User: The target is phosphoserine phosphatase from Thermoprotei, possibly a single domain of it: MPSGLVVFDCDGVLTENHSSWQVLHEYFGSRDNKYFADLYRRGLISYLDWMKIDIALMIHSWGKPITRVNVEDALSRVKVKPEARRVVEALNEMGYIVAVVSSGIDVLVERVCREVGVDLCFYNKLRFEDGELVPGGEALVPLREKPRVIRSIAENLSIRISDTYYVGDSEWDIDVFRSVGHSIAVEPCGEACRHAEQVVSSLREIPDALRRIHGVGNQFSAGK

The starting nanobody is: EVQLVESGGGLVQPGGSLRLSCAASGFTISDEKMSWVRQAPGKGLEWIGRISKKGGIIYNPSLKSLVTISRDNSKNTLYLQMNSLRAEDTATYYCARRWFLFGGRLSSGSDYWGQGTTVTVSS

Predicted structure:
């Protein structure tokens, strides 16, 4: 019987950069657009619409077709935190299923998942036509829909949401913190720090943070 | 290259038993966490259980009384023993290396999944 489900965000949690989309914009000479982030936050555009806009801005600024190799090269400088693999292994040996649920894109998130050795990996997908990046893709993990995606994962695994842990670092993670049984914020976490059950300064602390929950003996309380 | 081959499926009567095998090549199974999953006709993937690198085993709580996972490191082979089989256990059974995708779709690459072995439980 699994001890529970531990879900990690990718950017800023498993990686040293806080936004892989920002890394892409910087590489291609474009800027993210807070106007469109606000439209998404307000429910006026879909996450896929926002992805299309970001991709269009990148293509326009680059001035020529963007290839998969270009995207891989842009993201190759994103570093996985050196302790991440060992932490995931420790969680597995404690009986946890470990997942990544990220609103980032396949080119990065897939690489990170392989490198850290998680059990499950969920991410959004870019679309390439004739080798060229196009405004499009699949928004399988819309940023505001993470609670629903995580609940679906837990149900498929026959794990109660009350036995589900989420590890995040940003304001976008606050809704997820409220929807899972246990929440952990990894510094730097800004406003999110105030909304998580626990705050850690390093991934190395996560196994002990999970033991602290069990050590308190609150096994009779269903989720929060 | 890396390959996973499931075998041991077939037709079995309700109440019967089967042992499924997953022969691995191109990597050492004790260096990886390994899983069994199944897919019944018209349904999504269902996780059965996982064996960790150190040999710790966890099961899907709904299946824990029906299945036993083991591995033989000298044969580089993972096993799934199933007992007291029911019609609802009819499915294609897969072994998986390291991790499996959910919601994004199965990777069809041989590095992570076998082709599966079909178990049919019918009188």
């Amino acid at each position: 019987m699994p001890s529970g489900l531990v879900v990690f965000d990718c950017d800023g949690v498993l990686t040293e950069n806080h936004s892989s989309w920002q890394v892409l914009h910087e590489y291609f000479g474009s800027r993210d657009n807070k106007y469109f982030a606000d439209l998404y936050r307000r429910g006026l555009i879909s996450y896929l619409d926002w992805m299309k806009i970001d991709i269009a801005l990148m293509i326009h600024s680059w001035g020529k077709p963007i290839t998969r190799v270009n995207v891989e090269d842009a993201l190759s400088r994103v570093k996985v935190k050196p302790e991440a693999r060992r932490v995931v292994e420790a969680l597995n040996e404690m009986g946890y299923i470990v997942a990544v649920v990220s609103s980032g894109i396949d080119v990065l998130v897939e690489r990170v998942c392989r490198e850290v050795g998680v059990d499950l990996c969920f991410y959004n997908k870019l679309r390439f036509e004739d080798g060229e990046l196009v405004p499009g893709g699949e928004a399988l993990v819309p940023l505001r829909e993470k609670p629903r995606v995580i609940r679906s994962i837990a149900e498929n695994l026959s794990i109660r949401i009350s036995d589900t842990y989420y590890v995040g670092d940003s304001e976008w993670d606050i809704d997820v913190f409220r929807s899972v049984g246990h929440s952990i914020a990894v510094e730097p976490c800004g406003e999110a720090c105030r909304h998580a059950e626990q705050v850690v300064s390093s991934l190395r602390e996560i196994p002990d943070a999970l033991r602290r929950i069990h050590g308190v003996g609150n096994q009779f309380s269903a989720g929060k | 290259e890396v390959q996973l081959v499931e075998s041991g499926g077939g037709l079995v009567q309700p109440g019967g038993s089967l042992r499924l095998s997953c022969a691995a090549s191109g990597f050492t199974i004790s260096d990886e966490k390994m899983s069994w999953v199944r897919q019944a006709p018209g349904k999504g993937l269902e996780w059965i259980g996982r064996i960790s690198k150190k040999g710790g085993i966890i099961y899907n709580p709904s299946l824990k009384s029906l299945v036993t996972i083991s591995r033989d490191n000298s044969k580089n082979t993972l096993y799934l023993q199933m007992n007291s089989l029911r019609a609802e256990d009819t499915a294609t059974y897969y072994c998986a290396r390291r991790w499996f995708l959910f919601g994004g779709r199965l990777s069809s690459g041989s590095d992570y999944w076998g082709q599966g072995t079909t178990v049919t439980v019918s009188s």

Where do they meet?

Reply: The modeled site centers on the target's Asn92 and Asp119, flanked by acidic Glu89 and Glu93 on a helix and nonpolar Ile97, Leu120 and Cys121 on strands. Numbering is sequential along each chain, not an antibody scheme. All structures and binding effects here are computed, and none has been checked by experiment.

User: What about changing the binder's tryptophan 99 to isoleucine and arginine 105 to lysine?

Reply: In CDR3, Trp99 rests against target Arg114 and Asp119, while Arg105 lies near the target's similarly charged Lys125. Computed binding is essentially unchanged, so the starting design remains the reference, the best so far. Ile99 meets target Cys113 and Val118, and Lys105 grazes Glu138, suggesting that the large ring is dispensable.

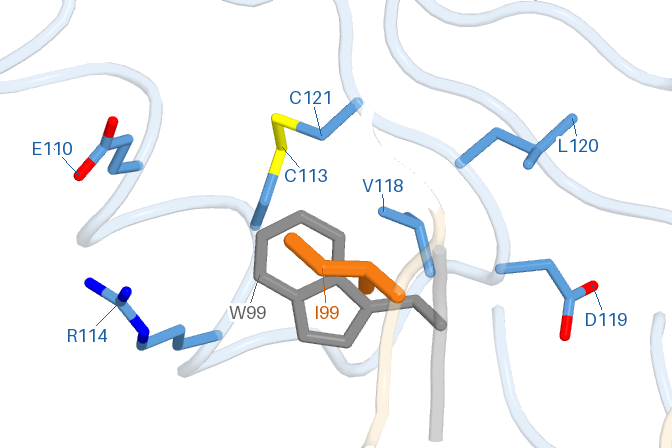
Tryptophan 99 to isoleucine near Cys113, Arg114, Val118 and Asp119, with the old side chain gray, the new one orange and target residues blue. Each close-up shows one of several predicted models, with close polar atoms joined by dashes; the text counts only contacts that most of the models share.

User: And serine 52 to proline with phenylalanine 100 to proline?

Reply: Ser52 in CDR2 brushes target Glu93. Phe100 in CDR3 touches target Leu120 and forms a backbone hydrogen bond with Asp119. The design underperforms in silico. No reliable bound arrangement emerges. Proline restricts the backbone and lacks an amide hydrogen, which could disturb either loop.

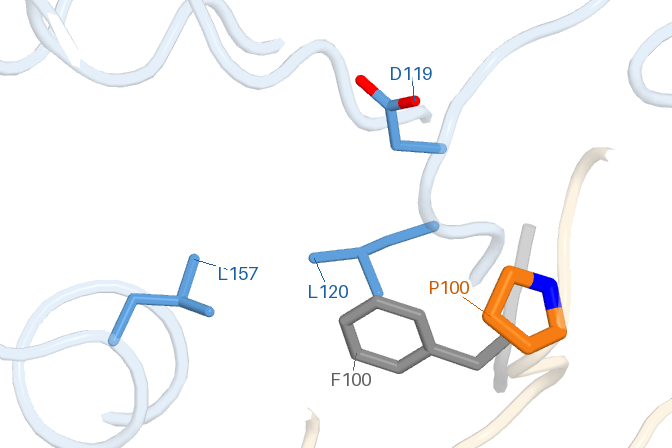
Phenylalanine 100 to proline, beside target Asp119, Leu120 and Leu157.

User: Arginine 50 to alanine with glycine 104 to alanine?

Reply: Arg50 in CDR2 forms a salt bridge with target Asp119 and hydrogen-bonds to the backbones of Asn92 and Tyr96. Gly104 in CDR3 skims target Lys125. The predicted effect is negative. The binder's placement is uncertain; losing arginine's polar network is a plausible cause, though the edits aren't separated.

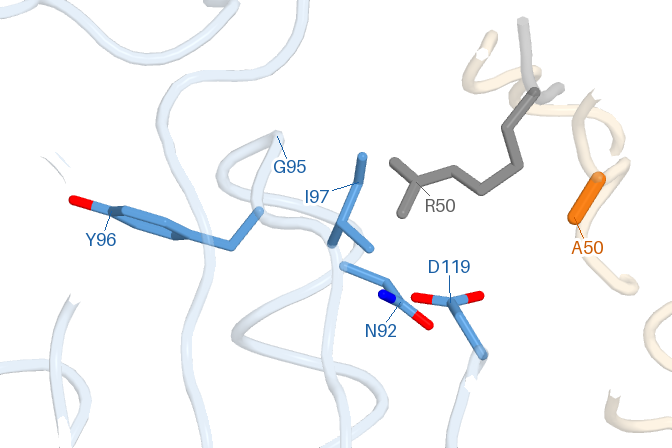
Arginine 50 to alanine, with target Asn92, Tyr96 and Asp119.

User: What does arginine 50 to glutamate do?

Reply: It replaces the same partner of target Asn92, Tyr96 and Asp119. Computed binding goes down sharply. There is no dependable model of the complex, but a negative charge facing Asp119 probably turns attraction into repulsion.

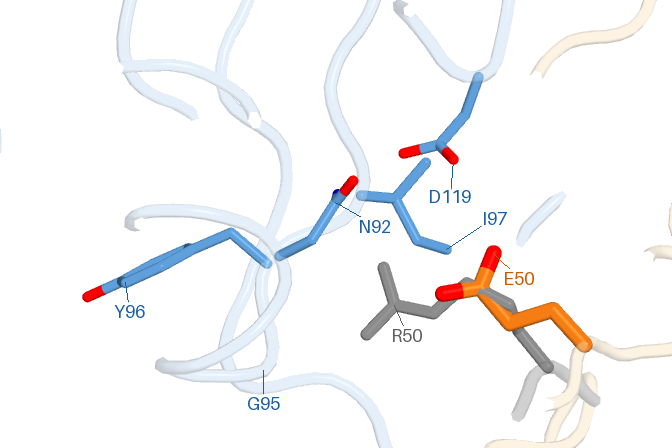
Arginine 50 to glutamate, near target Asn92, Tyr96 and Asp119.

User: Phenylalanine 100 to histidine with tyrosine 112 to phenylalanine?

Reply: Phe100 contacts target Asp119 and Leu120, and Tyr112, also in CDR3, leans on Arg114. This design is predicted to bind more weakly. Its contacts are unresolved. Polar histidine may suit the target's leucine poorly, or the lost hydroxyl may matter.

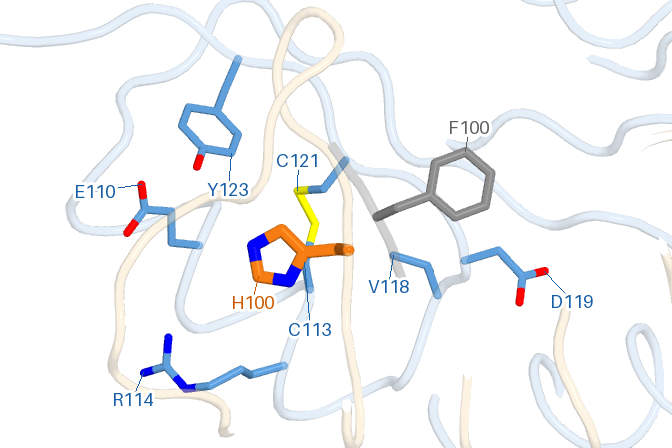
Phenylalanine 100 to histidine, with target Arg114, Asp119 and Cys121.

User: How about lysine 33 to leucine and tyrosine 59 to phenylalanine?

Reply: Lys33 in CDR1 pairs with target Asp119 and hydrogen-bonds to Asn92 and the Gly117 backbone. Tyr59 in CDR2 hardly reaches target Pro2. The pair is predicted to weaken binding. The binder cannot be placed confidently, but leucine's side chain can make none of those polar bonds, which may contribute.

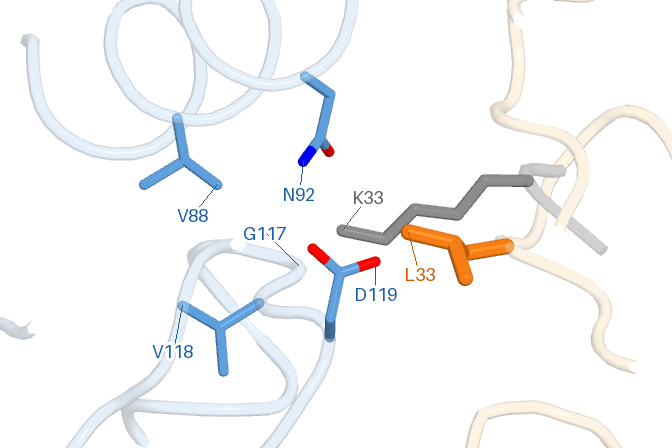
Lysine 33 to leucine, beside target Asn92, Gly117 and Asp119.

User: Tryptophan 99 to glycine with phenylalanine 102 to tyrosine?

Reply: Trp99 lies against target Arg114 and Asp119, and Phe102 in CDR3 against target Phe122, Ile153 and Asn156. Computed binding goes up, and this design becomes the reference. Gly99 makes little contact, while Tyr102 touches Phe122 and bonds backbone to backbone with target Cys121. In the binder's framework, Trp47 gains target Asp119 and Leu120, and Ser62 bonds to Asn156's backbone. Removing bulk may let the binder settle differently, but neither edit can be credited alone.

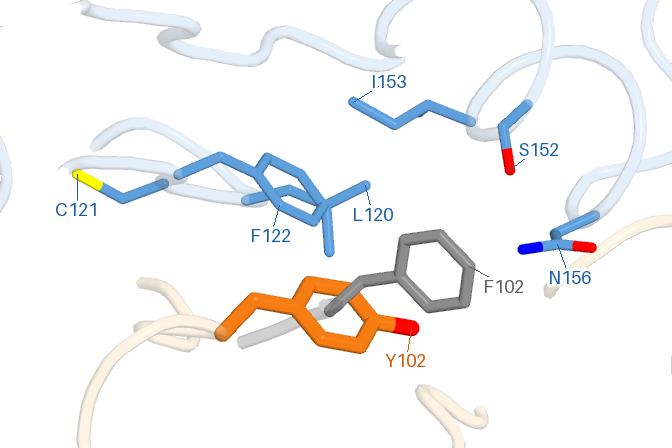
Phenylalanine 102 to tyrosine, among target Cys121, Phe122, Ile153 and Asn156.

User: From there, arginine 50 to leucine?

Reply: Arg50 still links target Asn92, Tyr96 and Asp119. The edit underperforms in silico. Leu50 only grazes Asn92 and Asp119, and binder Ser62 loses its bond, so nonpolar bulk appears to be no substitute for arginine's charge and hydrogen bonds.

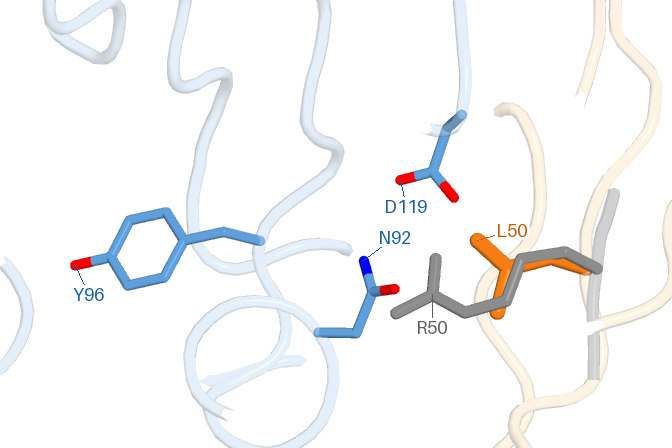
Arginine 50 to leucine, facing target Asn92, Tyr96 and Asp119.

User: Isoleucine 58 to proline?

Reply: Ile58 in CDR2 covers target Pro2, Gly95 and Ile97. The predicted effect is negative. Pro58 keeps no stable contact, and binder Ser52 loses a hydrogen bond to target Glu93. Proline probably uncovers the patch and distorts the nearby backbone.

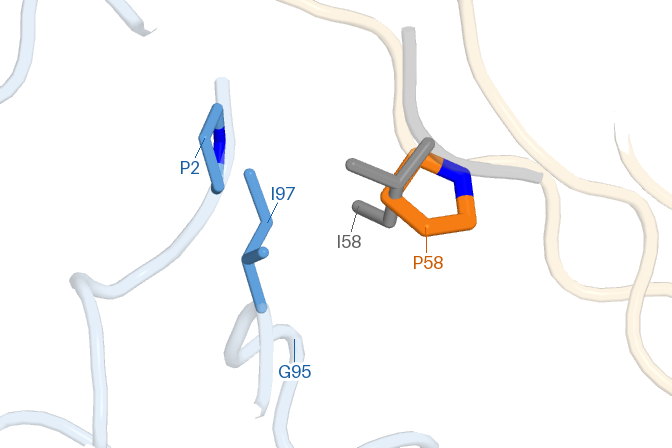
Isoleucine 58 to proline, by target Pro2, Gly95 and Ile97.

User: Arginine 50 to threonine with tyrosine 102 to asparagine?

Reply: Arg50 holds the network around target Asp119, while Tyr102 contacts Cys121 and Phe122. The design is predicted to bind far more weakly. No trustworthy arrangement is found; losing both a salt bridge and an aromatic contact could explain the drop.

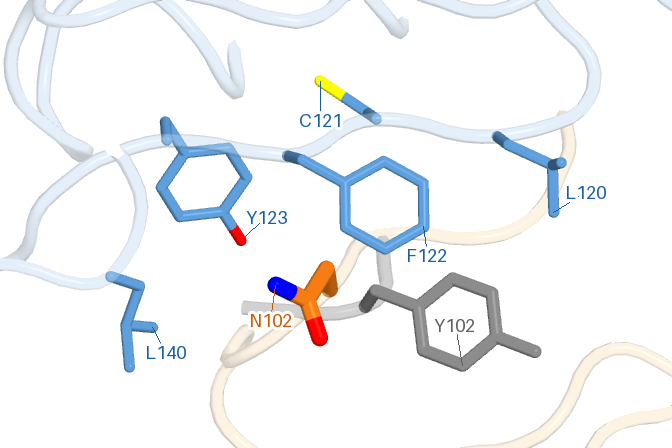
Tyrosine 102 to asparagine, near target Cys121, Phe122 and Tyr123.

User: And tyrosine 102 to arginine?

Reply: Tyr102 has its backbone on target Cys121 and rests against Phe122. Computed binding goes down. Arg102 keeps both contacts and adds a backbone bond to target Tyr123, but binder Phe100 and Gly103 lose theirs to Cys121 and Lys125. The cost may lie in the surrounding loop's fit.

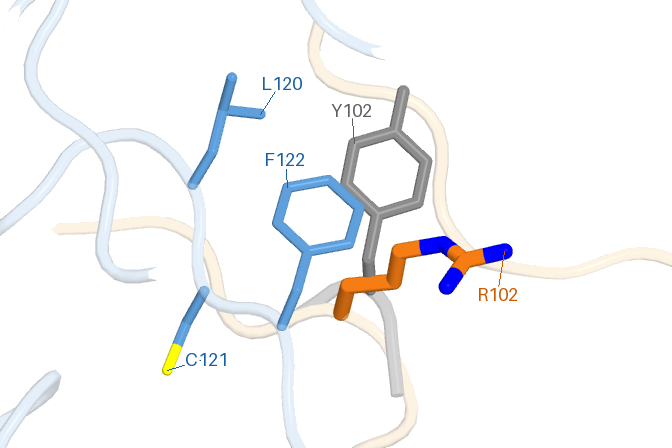
Tyrosine 102 to arginine, with target Leu120, Cys121 and Phe122.

User: What happens with leucine 101 to phenylalanine?

Reply: Leu101 in CDR3 nestles among target Glu110, Arg114, Cys121 and Tyr123. The edit is predicted to weaken binding. Phe101 merely brushes Cys121 and Tyr123, suggesting that the rigid ring doesn't fit where branched leucine does.

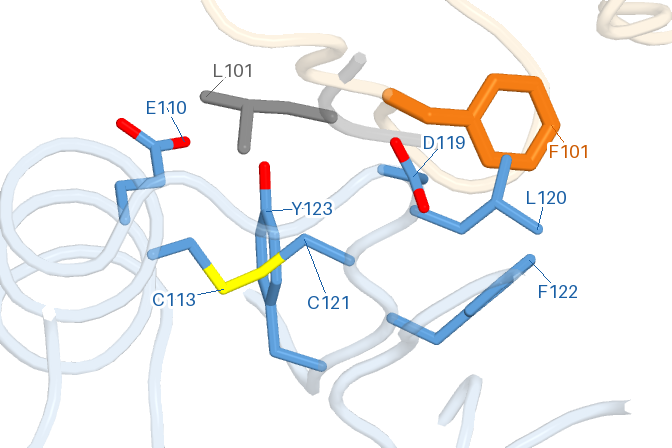
Leucine 101 to phenylalanine, among target Glu110, Cys121 and Tyr123.

User: Isoleucine 58 to valine?

Reply: Ile58 sits on target Pro2, Gly95 and Ile97. This design outperforms the reference in silico and replaces it. Val58 keeps Ile97, and binder Gly103 gains a backbone bond to target Tyr123. A smaller branched side chain may fit more easily, though the contacts don't clearly explain the gain.

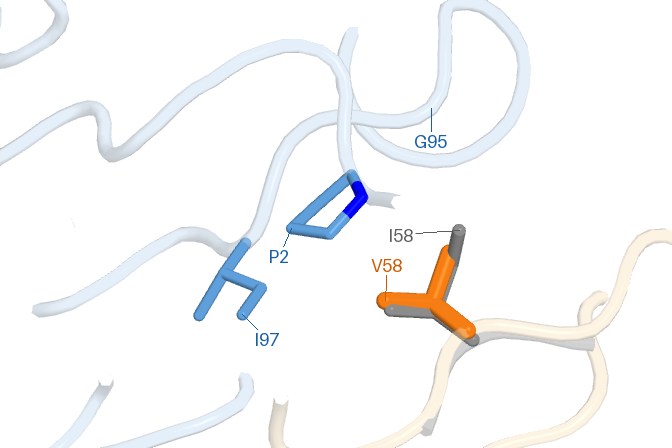
Isoleucine 58 to valine, beside target Pro2, Gly95 and Ile97.

User: Lysine 54 to asparagine with tyrosine 102 to phenylalanine?

Reply: Lys54 in CDR2 lies against target Glu93, and Tyr102 against Cys121 and Phe122. The predicted effect is strongly negative. Phe102 preserves its contacts, but Asn54 scarcely reaches Glu93. Binder Glu32 loses a salt bridge to target Arg85, and binder Ser52 and Ser62 lose hydrogen bonds. Removing a positive charge beside the acidic helix may be responsible, although the missing hydroxyl cannot be excluded.

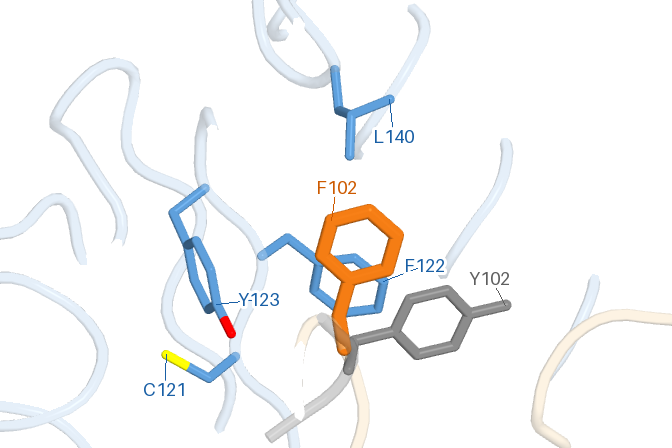
Tyrosine 102 to phenylalanine, by target Cys121, Phe122 and Tyr123.

User: Arginine 50 to serine with glycine 103 to histidine?

Reply: Arg50 engages target Asn92, Tyr96 and Asp119, while the backbone of Gly103 in CDR3 bonds to Tyr123 and Lys125. The design underperforms in silico. Ser50 hydrogen-bonds to Asp119 without the salt bridge or backbone links, and His103 only skims target Leu140. Either loss could matter.

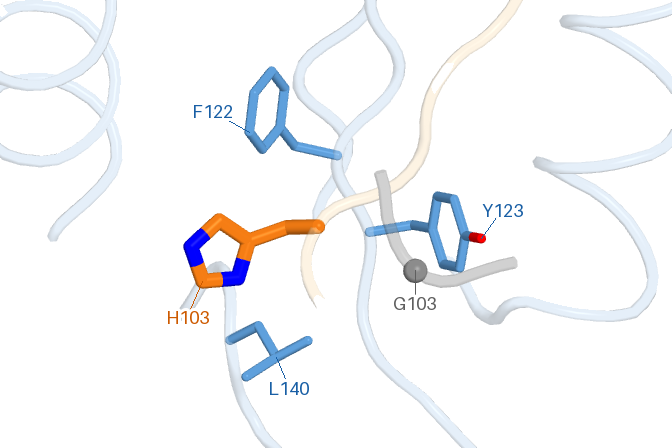
Glycine 103 to histidine, near target Phe122, Tyr123 and Leu140.

User: Lysine 33 to threonine with glycine 56 to valine?

Reply: Lys33 bonds to target Asn92, Gly117 and Asp119, whereas Gly56 in CDR2 has no lasting contact. The pair is predicted to strengthen binding and is carried into the reference. Thr33 retains only the Asn92 bond, Val56 meets target Glu93, and binder Arg50 adds a hydrogen bond to Asn92. These gains may outweigh the lost salt bridge, but each edit's share is unknown.

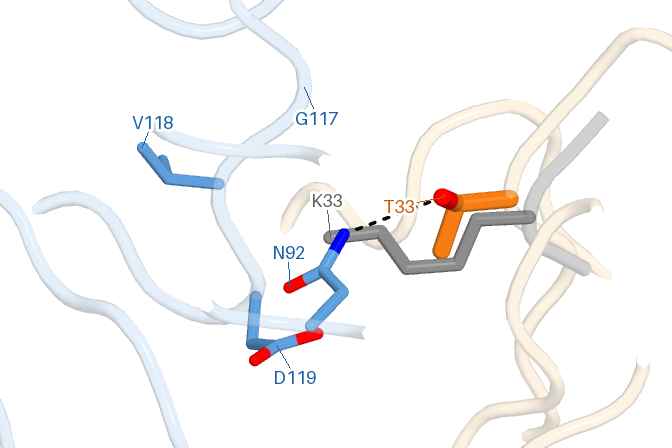
Lysine 33 to threonine, with target Asn92, Gly117 and Asp119.

User: Which design is best overall?

Reply: The one carrying Thr33, Val56, Val58, Gly99 and Tyr102: EVQLVESGGGLVQPGGSLRLSCAASGFTISDETMSWVRQAPGKGLEWIGRISKKGVIVYNPSLKSLVTISRDNSKNTLYLQMNSLRAEDTATYYCARRGFLYGGRLSSGSDYWGQGTTVTVSS

It is predicted to bind far more tightly than the starting design, with a confidently modeled interface.

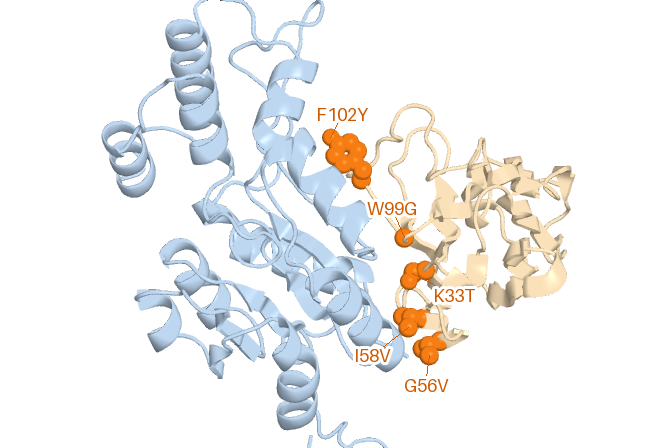
The final complex, with the target pale blue, the binder pale orange and side chains that differ from the start as orange spheres.

User: What does this target want from a binder?

Reply: The predictions most consistently favor arginine at binder position 50, joining target Asp119 to the Asn92 and Tyr96 backbones. Along the target's helix, they favor complementary charges and hydrogen bonds: binder Glu32 with Arg85, Lys53 with Glu89, Thr33 with Asn92, and Ser52 and Lys54 with Glu93, where Val56 adds packing. Binder Trp47 and a small, branched Val58 cover the nonpolar surface around target Ile97, and Tyr112 rests on Arg114.

In CDR3, they favor leucine at 101 and Gly99 together with Tyr102, although these residues are not among the final model's main contacts, so their role is less certain. They disfavor replacing Arg50, especially with an acid, along with proline at 58, phenylalanine at 101 and arginine at 102. Prolines at 52 and 100, leucine at 33 and asparagine at 54 also look risky, though only on the evidence of paired edits.